The target is a Fes1 domain-containing nucleotide exchange factor from Pentapetalae, and the binder is an 84-residue minibinder.

Target sequence: MSQDKPNWEGLLKWSLSHSDGTQSQRQLSEEDRRWFMEAMQAQTIDVIKRMKEITQVMKTPEEVLESQGVSPAEIEDMLDELQEHVESIDMANDLHSIGGLVPLLGYLKNKHPNIRAKAADVVSTIVQNNPRSQQSVMEASGLEPLLTNLASDPDMDVRTQSLGAISSLIRHNKPGIAAFRLANGYAALRDALSSENVRFQR
Starting binder: MTQEDYMKELRRRFQEISAMGDAEKMLKALKEYLKILISFLKEGKISPKFFFFRLKKVLFLRAYLLLNGDADAEEIKAFANKVR

Predicted starting complex, target first:
Amino acid sequence: MSQDKPNWEGLLKWSLSHSDGTQSQRQLSEEDRRWFMEAMQAQTIDVIKRMKEITQVMKTPEEVLESQGVSPAEIEDMLDELQEHVESIDMANDLHSIGGLVPLLGYLKNKHPNIRAKAADVVSTIVQNNPRSQQSVMEASGLEPLLTNLASDPDMDVRTQSLGAISSLIRHNKPGIAAFRLANGYAALRDALSSENVRFQR
Amino acid sequence: MTQEDYMKELRRRFQEISAMGDAEKMLKALKEYLKILISFLKEGKISPKFFFFRLKKVLFLRAYLLLNGDADAEEIKAFANKVR
């Protein structure tokens, strides 16, 4: 194994040197395994640090962010990055542990529709096939803002992403299914009494 | 399709690979995934930033599979869930 530090460049060099399929099954040294373990730990530390930074931005009042020159588009880019990190089930669970889940759910009520839509998409990723994160979102009352956005958000992408998040949240989740059924029954009654837009009943 | 649609497809494909639990099948699938990932970058379907986030995940999973040839399906799935 290279004596390179456990980082991205070292991982790339190692990967190129082991691209030959005929050598991929050789017994590798204890040193190679230790190098890999250290590389994974370093990556995990970097991702957690980055998620903490993103969490601080999400906790920051929008007027403060605006005064610091942070645009809504930059918030969208930040949420795209967060989504890549929380594809990992462990990182999705760690987001709640570092205090990032609640402010993310708060973005479901953001004044910018693109931020509301991206937040719903990130929530969908966090809860997908992840019972621990499904429980965390339910305990943080995350279902209610998603249902509100599905029912009445003026932006169609927000409605679409909210539906996707709700689907992922209740999939294989009996408490979530029960909560959705009760709210869907109420929402259906409300829509029947006041609906002027048939497209949204579908 | 928008860049968002291509990104969602690449995430979905990686999740399918992560669930296989069989190192030989996963290594073959990762090779095909990398070809698709490179193609999407060249065609402007995804950004360089997204490409490098994905490439890093591919290389960590591939390195794990090569370094741990004796891992069983449960160990493989546990690691894959860390990187996906």

Everything below is computed: the structures are predictions, and each ranking comes from a model's scoring of the interface, not from a binding assay.

Step 1 was L66Q, on the binder's helix 3. Leu66 packed against the target's Trp14. The edited design ranked lower than the starting design, which stayed the current lead. Gln66 still lay against Trp14, but nearby Arg62 lost its hydrogen bond to the backbone of the target's His18. A likely reason is that a polar amide suits the face of a tryptophan less well than a greasy leucine does.

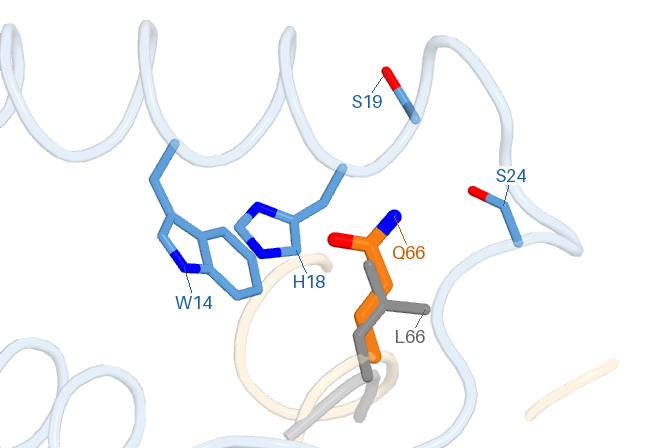
Close-up of L66Q with target residues Trp14, His18, Ser19 and Ser24; the old side chain is gray, the new one orange and the target blue. These views use one predicted model apiece and draw its polar contacts as dashes; the text goes by what most predictions agree on, which may be fewer bonds.

Step 2 was L67D, one residue along the same helix. Leu67 packed on the target's Trp14, Leu28, Asp32 and Phe36, and its backbone hydrogen-bonded to Arg33. Predicted affinity fell sharply, and the edit was dropped. The model gave no dependable placement for Asp67, so its new contacts can't be read. The drop probably reflects a negative charge put where the surroundings are largely nonpolar and already include an acid, Asp32.

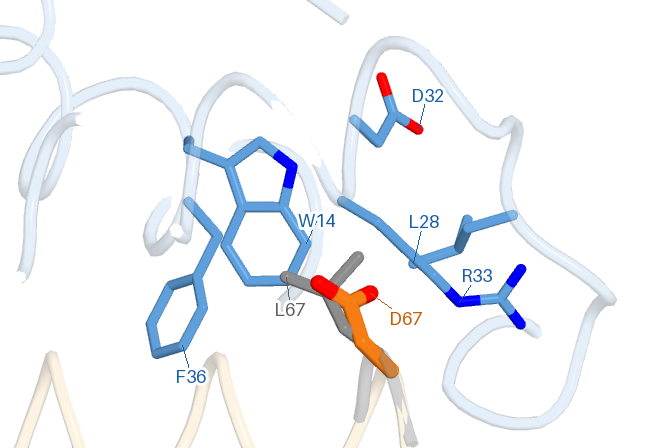
Close-up of L67D, with the variant laid onto the earlier design's pose, beside target residues Trp14, Leu28, Asp32, Arg33 and Phe36.

Step 3 was F79Y, on helix 4. Phe79 packed on the target's Phe36 and Met40. With tyrosine there, the design ranked lower and the current lead stood. Tyr79 kept Met40 but lost Phe36. The added hydroxyl probably fits poorly between two nonpolar partners.

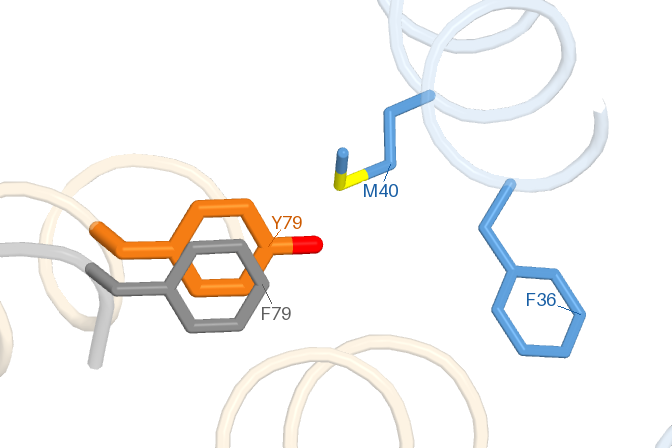
Close-up of F79Y with target residues Phe36 and Met40.

Step 4 was F50I, near the start of helix 3, where Phe50 packed on the target's Glu84. The ranking was essentially unchanged, so the edit was not carried forward. Ile50 still packed on Glu84. Around it, binder residues Arg54 and Arg84 gained contacts with the target's Glu87, while Arg11 lost its salt bridge and Gln15 its hydrogen bond to that same residue. This spot seems not to need an aromatic ring, perhaps because either side chain can offer Glu84 a nonpolar surface.

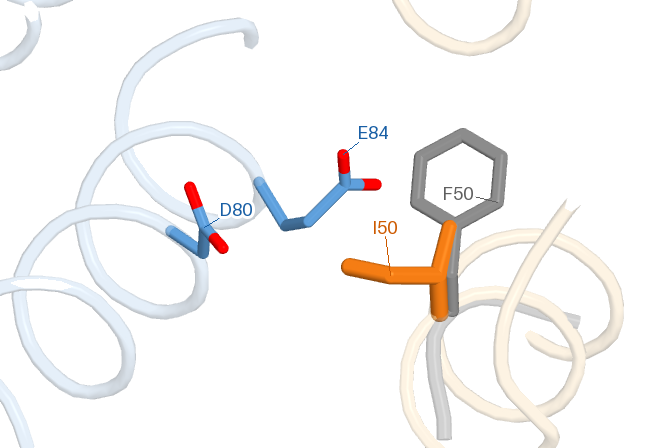
Close-up of F50I with target residues Asp80 and Glu84.

Step 5 joined two edits, E24P/F60Y. Glu24, on helix 2, had no steady contact with the target. Phe60, on helix 3, packed on the target's Leu11, Phe36, Ala39, Met40 and Gln43. The pair ranked lower than the current lead and was set aside. Pro24 made no steady contact either, and Tyr60 touched the same five residues as before, so the contacts don't explain the drop. Nor can this step say which edit caused it.

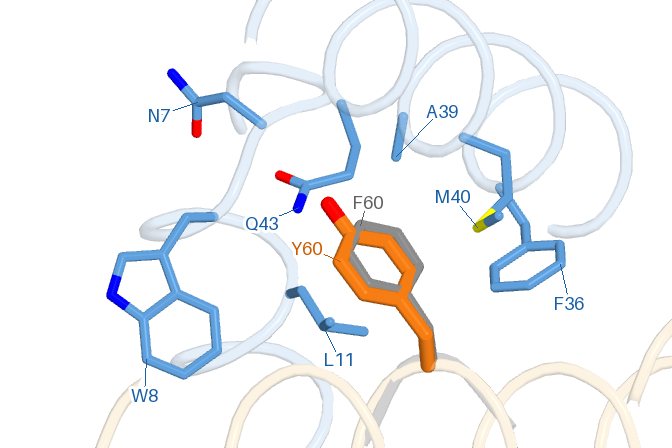
Close-up of F60Y from the E24P/F60Y design, with target residues Asn7, Trp8, Leu11, Phe36, Ala39, Met40 and Gln43.

Step 6 returned to position 67 with L67M, trading one nonpolar side chain for another against Trp14, Leu28, Asp32 and Phe36. It ranked lower, and Leu67 stayed. Met67 kept all of the old contacts, including the backbone hydrogen bond to the target's Arg33. The only listed loss was Arg62's hydrogen bond to the His18 backbone. The contacts give no clear reason for the result.

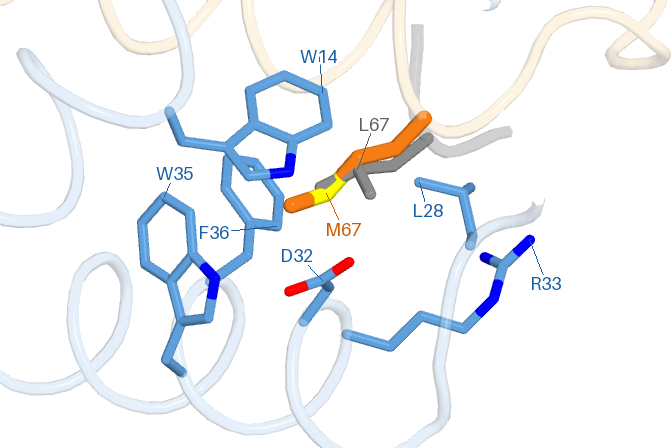
Close-up of L67M with target residues Trp14, Leu28, Asp32, Arg33, Trp35 and Phe36.

Step 7 was L55K/L67E, both on helix 3. Leu55 packed on the target's Trp8, and Leu67 sat in the Trp14, Leu28, Asp32 and Phe36 pocket described above. Predicted affinity dropped a long way, and neither edit was kept. Neither new side chain had a placement worth trusting. An acid at 67 had already done great harm by itself in step 2, so Glu67 is a plausible cause here, again by putting charge among nonpolar groups. What L55K added is unknown.

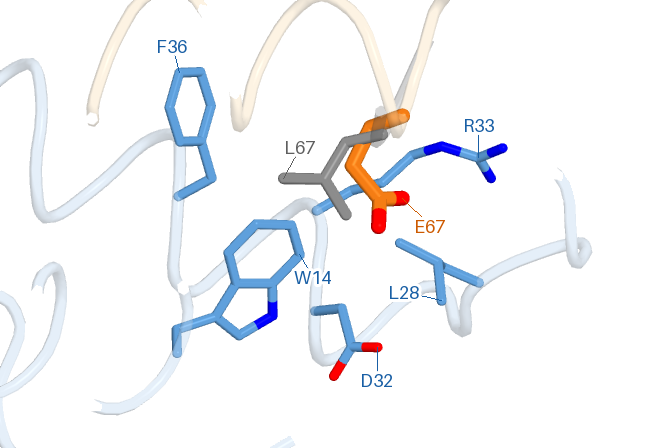
Close-up of L67E, with the variant laid onto the earlier design's pose, beside target residues Trp14, Leu28, Asp32, Arg33 and Phe36.

Step 8 was F60Y alone, against the same Leu11, Phe36, Ala39, Met40 and Gln43 surface. It ranked lower, so Phe60 remained. Tyr60 again kept every contact, and the binder's Arg11 even gained a hydrogen bond to the target's Gln83. This shows that F60Y is unfavorable without E24P. The extra hydroxyl in a mostly nonpolar pocket is the likely cost.

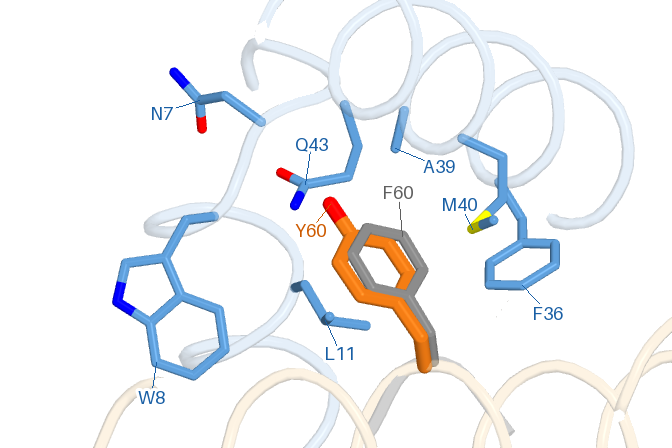
Close-up of F60Y with target residues Asn7, Trp8, Leu11, Phe36, Ala39, Met40 and Gln43.

Step 9 was R54Y, on helix 3, where Arg54 formed a salt bridge with the target's Glu84. The design ranked far lower, and arginine was retained. Tyr54 could not be placed with confidence. Tyrosine carries no positive charge, so it cannot replace the salt bridge, which probably accounts for at least part of the fall.

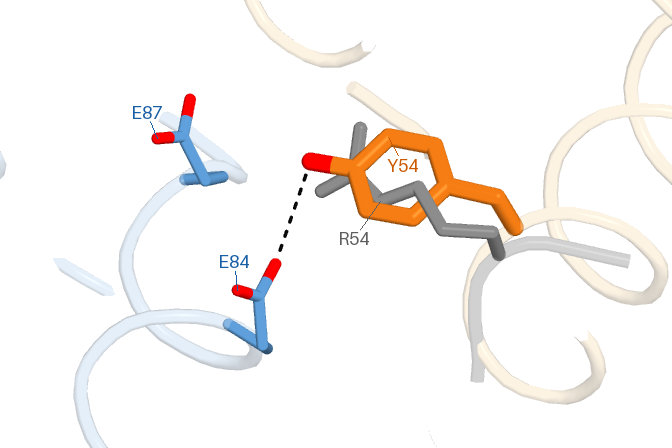
Close-up of R54Y with target residues Glu84 and Glu87.

Step 10 was L59F/R84K. Leu59, on helix 3, packed on the target's Trp8, Leu11, Leu12 and Ser15. Arg84, at the binder's C-terminal end, hydrogen-bonded to the backbone of Glu87 and packed on Ile89. Predicted affinity fell, and both edits were dropped. Phe59 kept only Leu11, and Lys84 made just slight contact with Glu84, Glu87 and Ser88. Leu55 also came away from Trp8, although Arg54 and Lys57 gained salt bridges to Glu87. The larger ring may fit badly at 59, but the two edits were not separated.

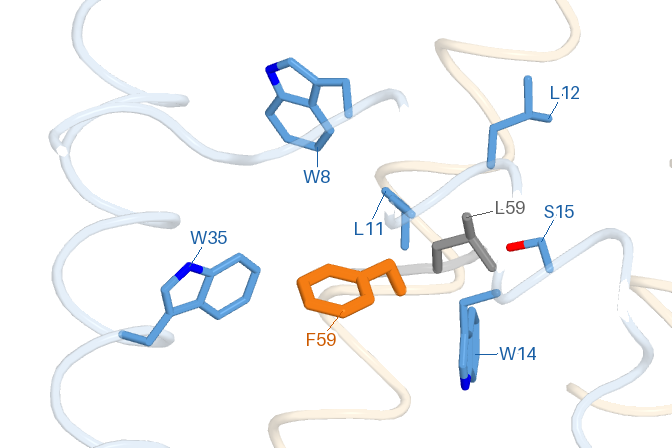
Close-up of L59F with target residues Trp8, Leu11, Leu12, Trp14, Ser15 and Trp35.

Step 11 was R54V, again replacing the arginine that paired with Glu84. It ranked lower, though the drop was not as large as with tyrosine, and Arg54 stayed. Val54 had no steady contact with the target. As before, losing the positive charge beside an acidic residue is the likely problem. Why tyrosine fared worse than valine is not clear from the contacts.

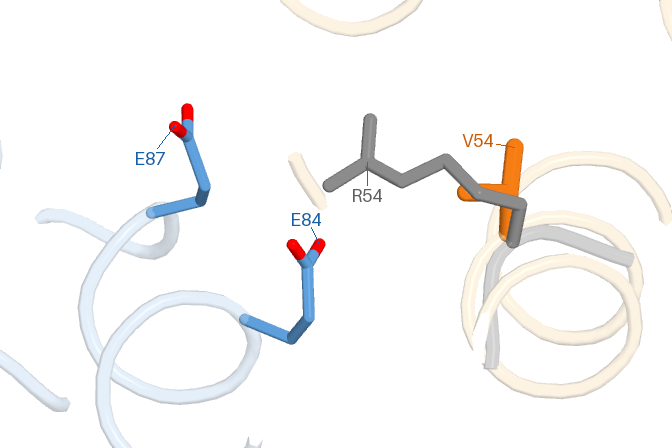
Close-up of R54V with target residues Glu84 and Glu87.

Step 12 was F53D/K56R, on helix 3. Phe53 packed on the target's Glu81, Glu84 and His85, and Lys56 packed on Trp8. The design ranked far lower, leaving the current lead in place. Arg56 still packed on Trp8, while Asp53 sat close to Glu84, a like charge. That repulsion is a reasonable suspect, though neither edit was tried alone.

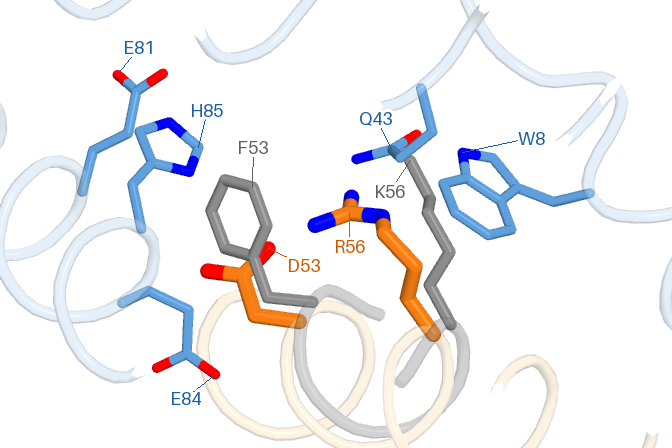
Close-up of F53D/K56R with target residues Trp8, Gln43, Glu81, Glu84 and His85.

Step 13 was F52L/F79R. Phe52, on helix 3, packed on the target's Trp8, and Phe79, on helix 4, on Phe36 and Met40. Predicted affinity fell heavily, and neither edit was kept. Leu52 made only marginal contact with Trp8, Arg79 had no steady contact, and Val83 lost Met40. A charged side chain is a poor match for Phe36 and Met40, but the loss at Trp8 may matter too, and this step can't divide the blame.

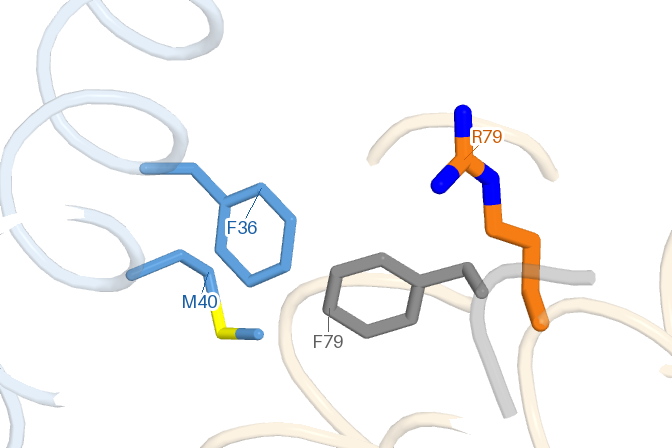
Close-up of F79R with target residues Phe36 and Met40.

Step 14 was Q15R, on helix 1, where Gln15 hydrogen-bonded to the target's Glu87. This design ranked higher and became the current lead, so Arg15 was carried forward. Arg15 formed a salt bridge with Glu87. Pairing opposite charges, where there had been a neutral side chain, probably explains the predicted gain.

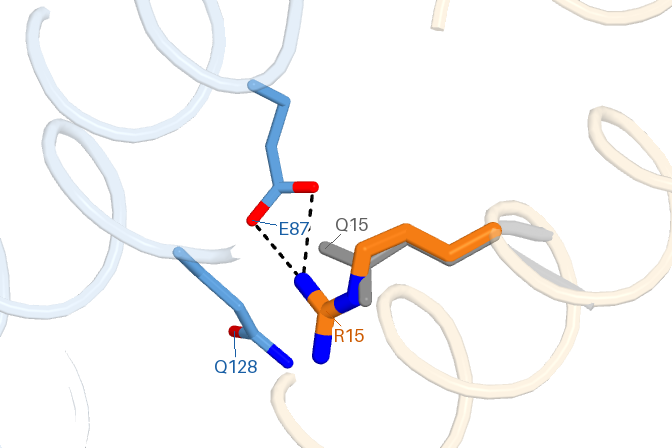
Close-up of Q15R with target residues Glu87 and Gln128.

Step 15 was F53M/L59A, built on the Arg15 design. Phe53 packed on Glu81, Glu84 and His85, and Leu59 on Trp8, Leu11, Leu12 and Ser15. The design ranked higher again, and both edits were kept. Met53 held on to Glu81 and Glu84, and Ala59 to Trp8 and Leu12. Around them, Leu55 gained Leu12, Phe60 gained Trp8 but lost Phe36, and Arg15 gained a hydrogen bond to Gln128. Arg11 lost its salt bridge to Glu87, and Arg62 its hydrogen bond to the His18 backbone. The smaller alanine may let neighboring side chains settle better, but the credit can't be split between the two edits.

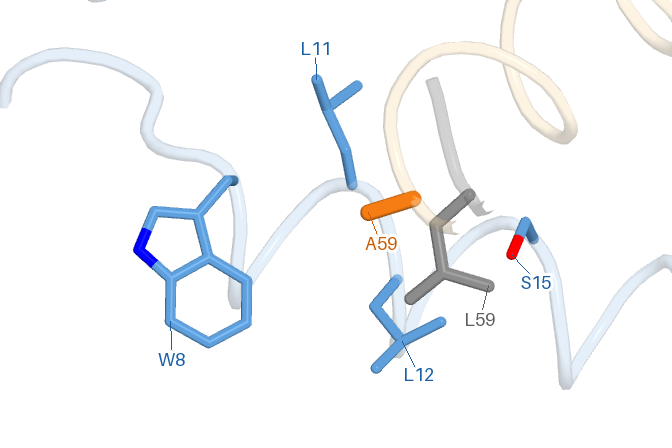
Close-up of L59A with target residues Trp8, Leu11, Leu12 and Ser15.

The best design overall is therefore the one from step 15, carrying Q15R/F53M/L59A. It ranked far higher than the starting design, and its predicted interface is confident.

Final binder: MTQEDYMKELRRRFREISAMGDAEKMLKALKEYLKILISFLKEGKISPKFFFMRLKKVAFLRAYLLLNGDADAEEIKAFANKVR

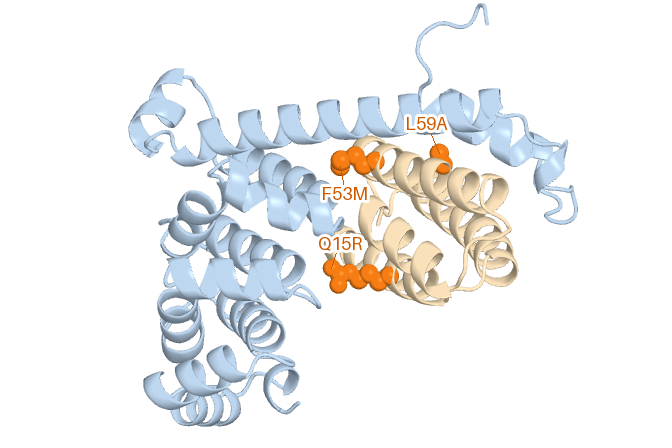
The whole final complex, with the target pale blue, the binder pale orange, and the side chains that differ from the start as orange spheres.

For this target, the predictions favor a binder with a greasy helix 3 and positive charge at its edges. Leu67 matters most clearly: it fills the pocket of Trp14, Leu28, Asp32 and Phe36, where methionine ranked lower and aspartate far lower. Phe60 and Phe79 should stay phenylalanine, since tyrosine cost predicted affinity at each, and Leu66 should stay nonpolar against Trp14. Position 50 is more forgiving, with isoleucine doing about as well as phenylalanine.

The target's acidic patch, including Glu81, Glu84 and Glu87, calls for positive partners. Arg54 lost ground with both uncharged replacements, and Arg15 improved on glutamine. Avoid placing acids here: aspartate at 53 sat near Glu84 in a design that ranked far lower, although K56R came with it.

Some lessons stay tentative. Methionine at 53 and alanine at 59 are favored only as a pair, and phenylalanine at 59 was tried only alongside R84K. Leucine at 55 and phenylalanine at 52 both pack on Trp8 and look worth keeping, but their replacements were never tested alone.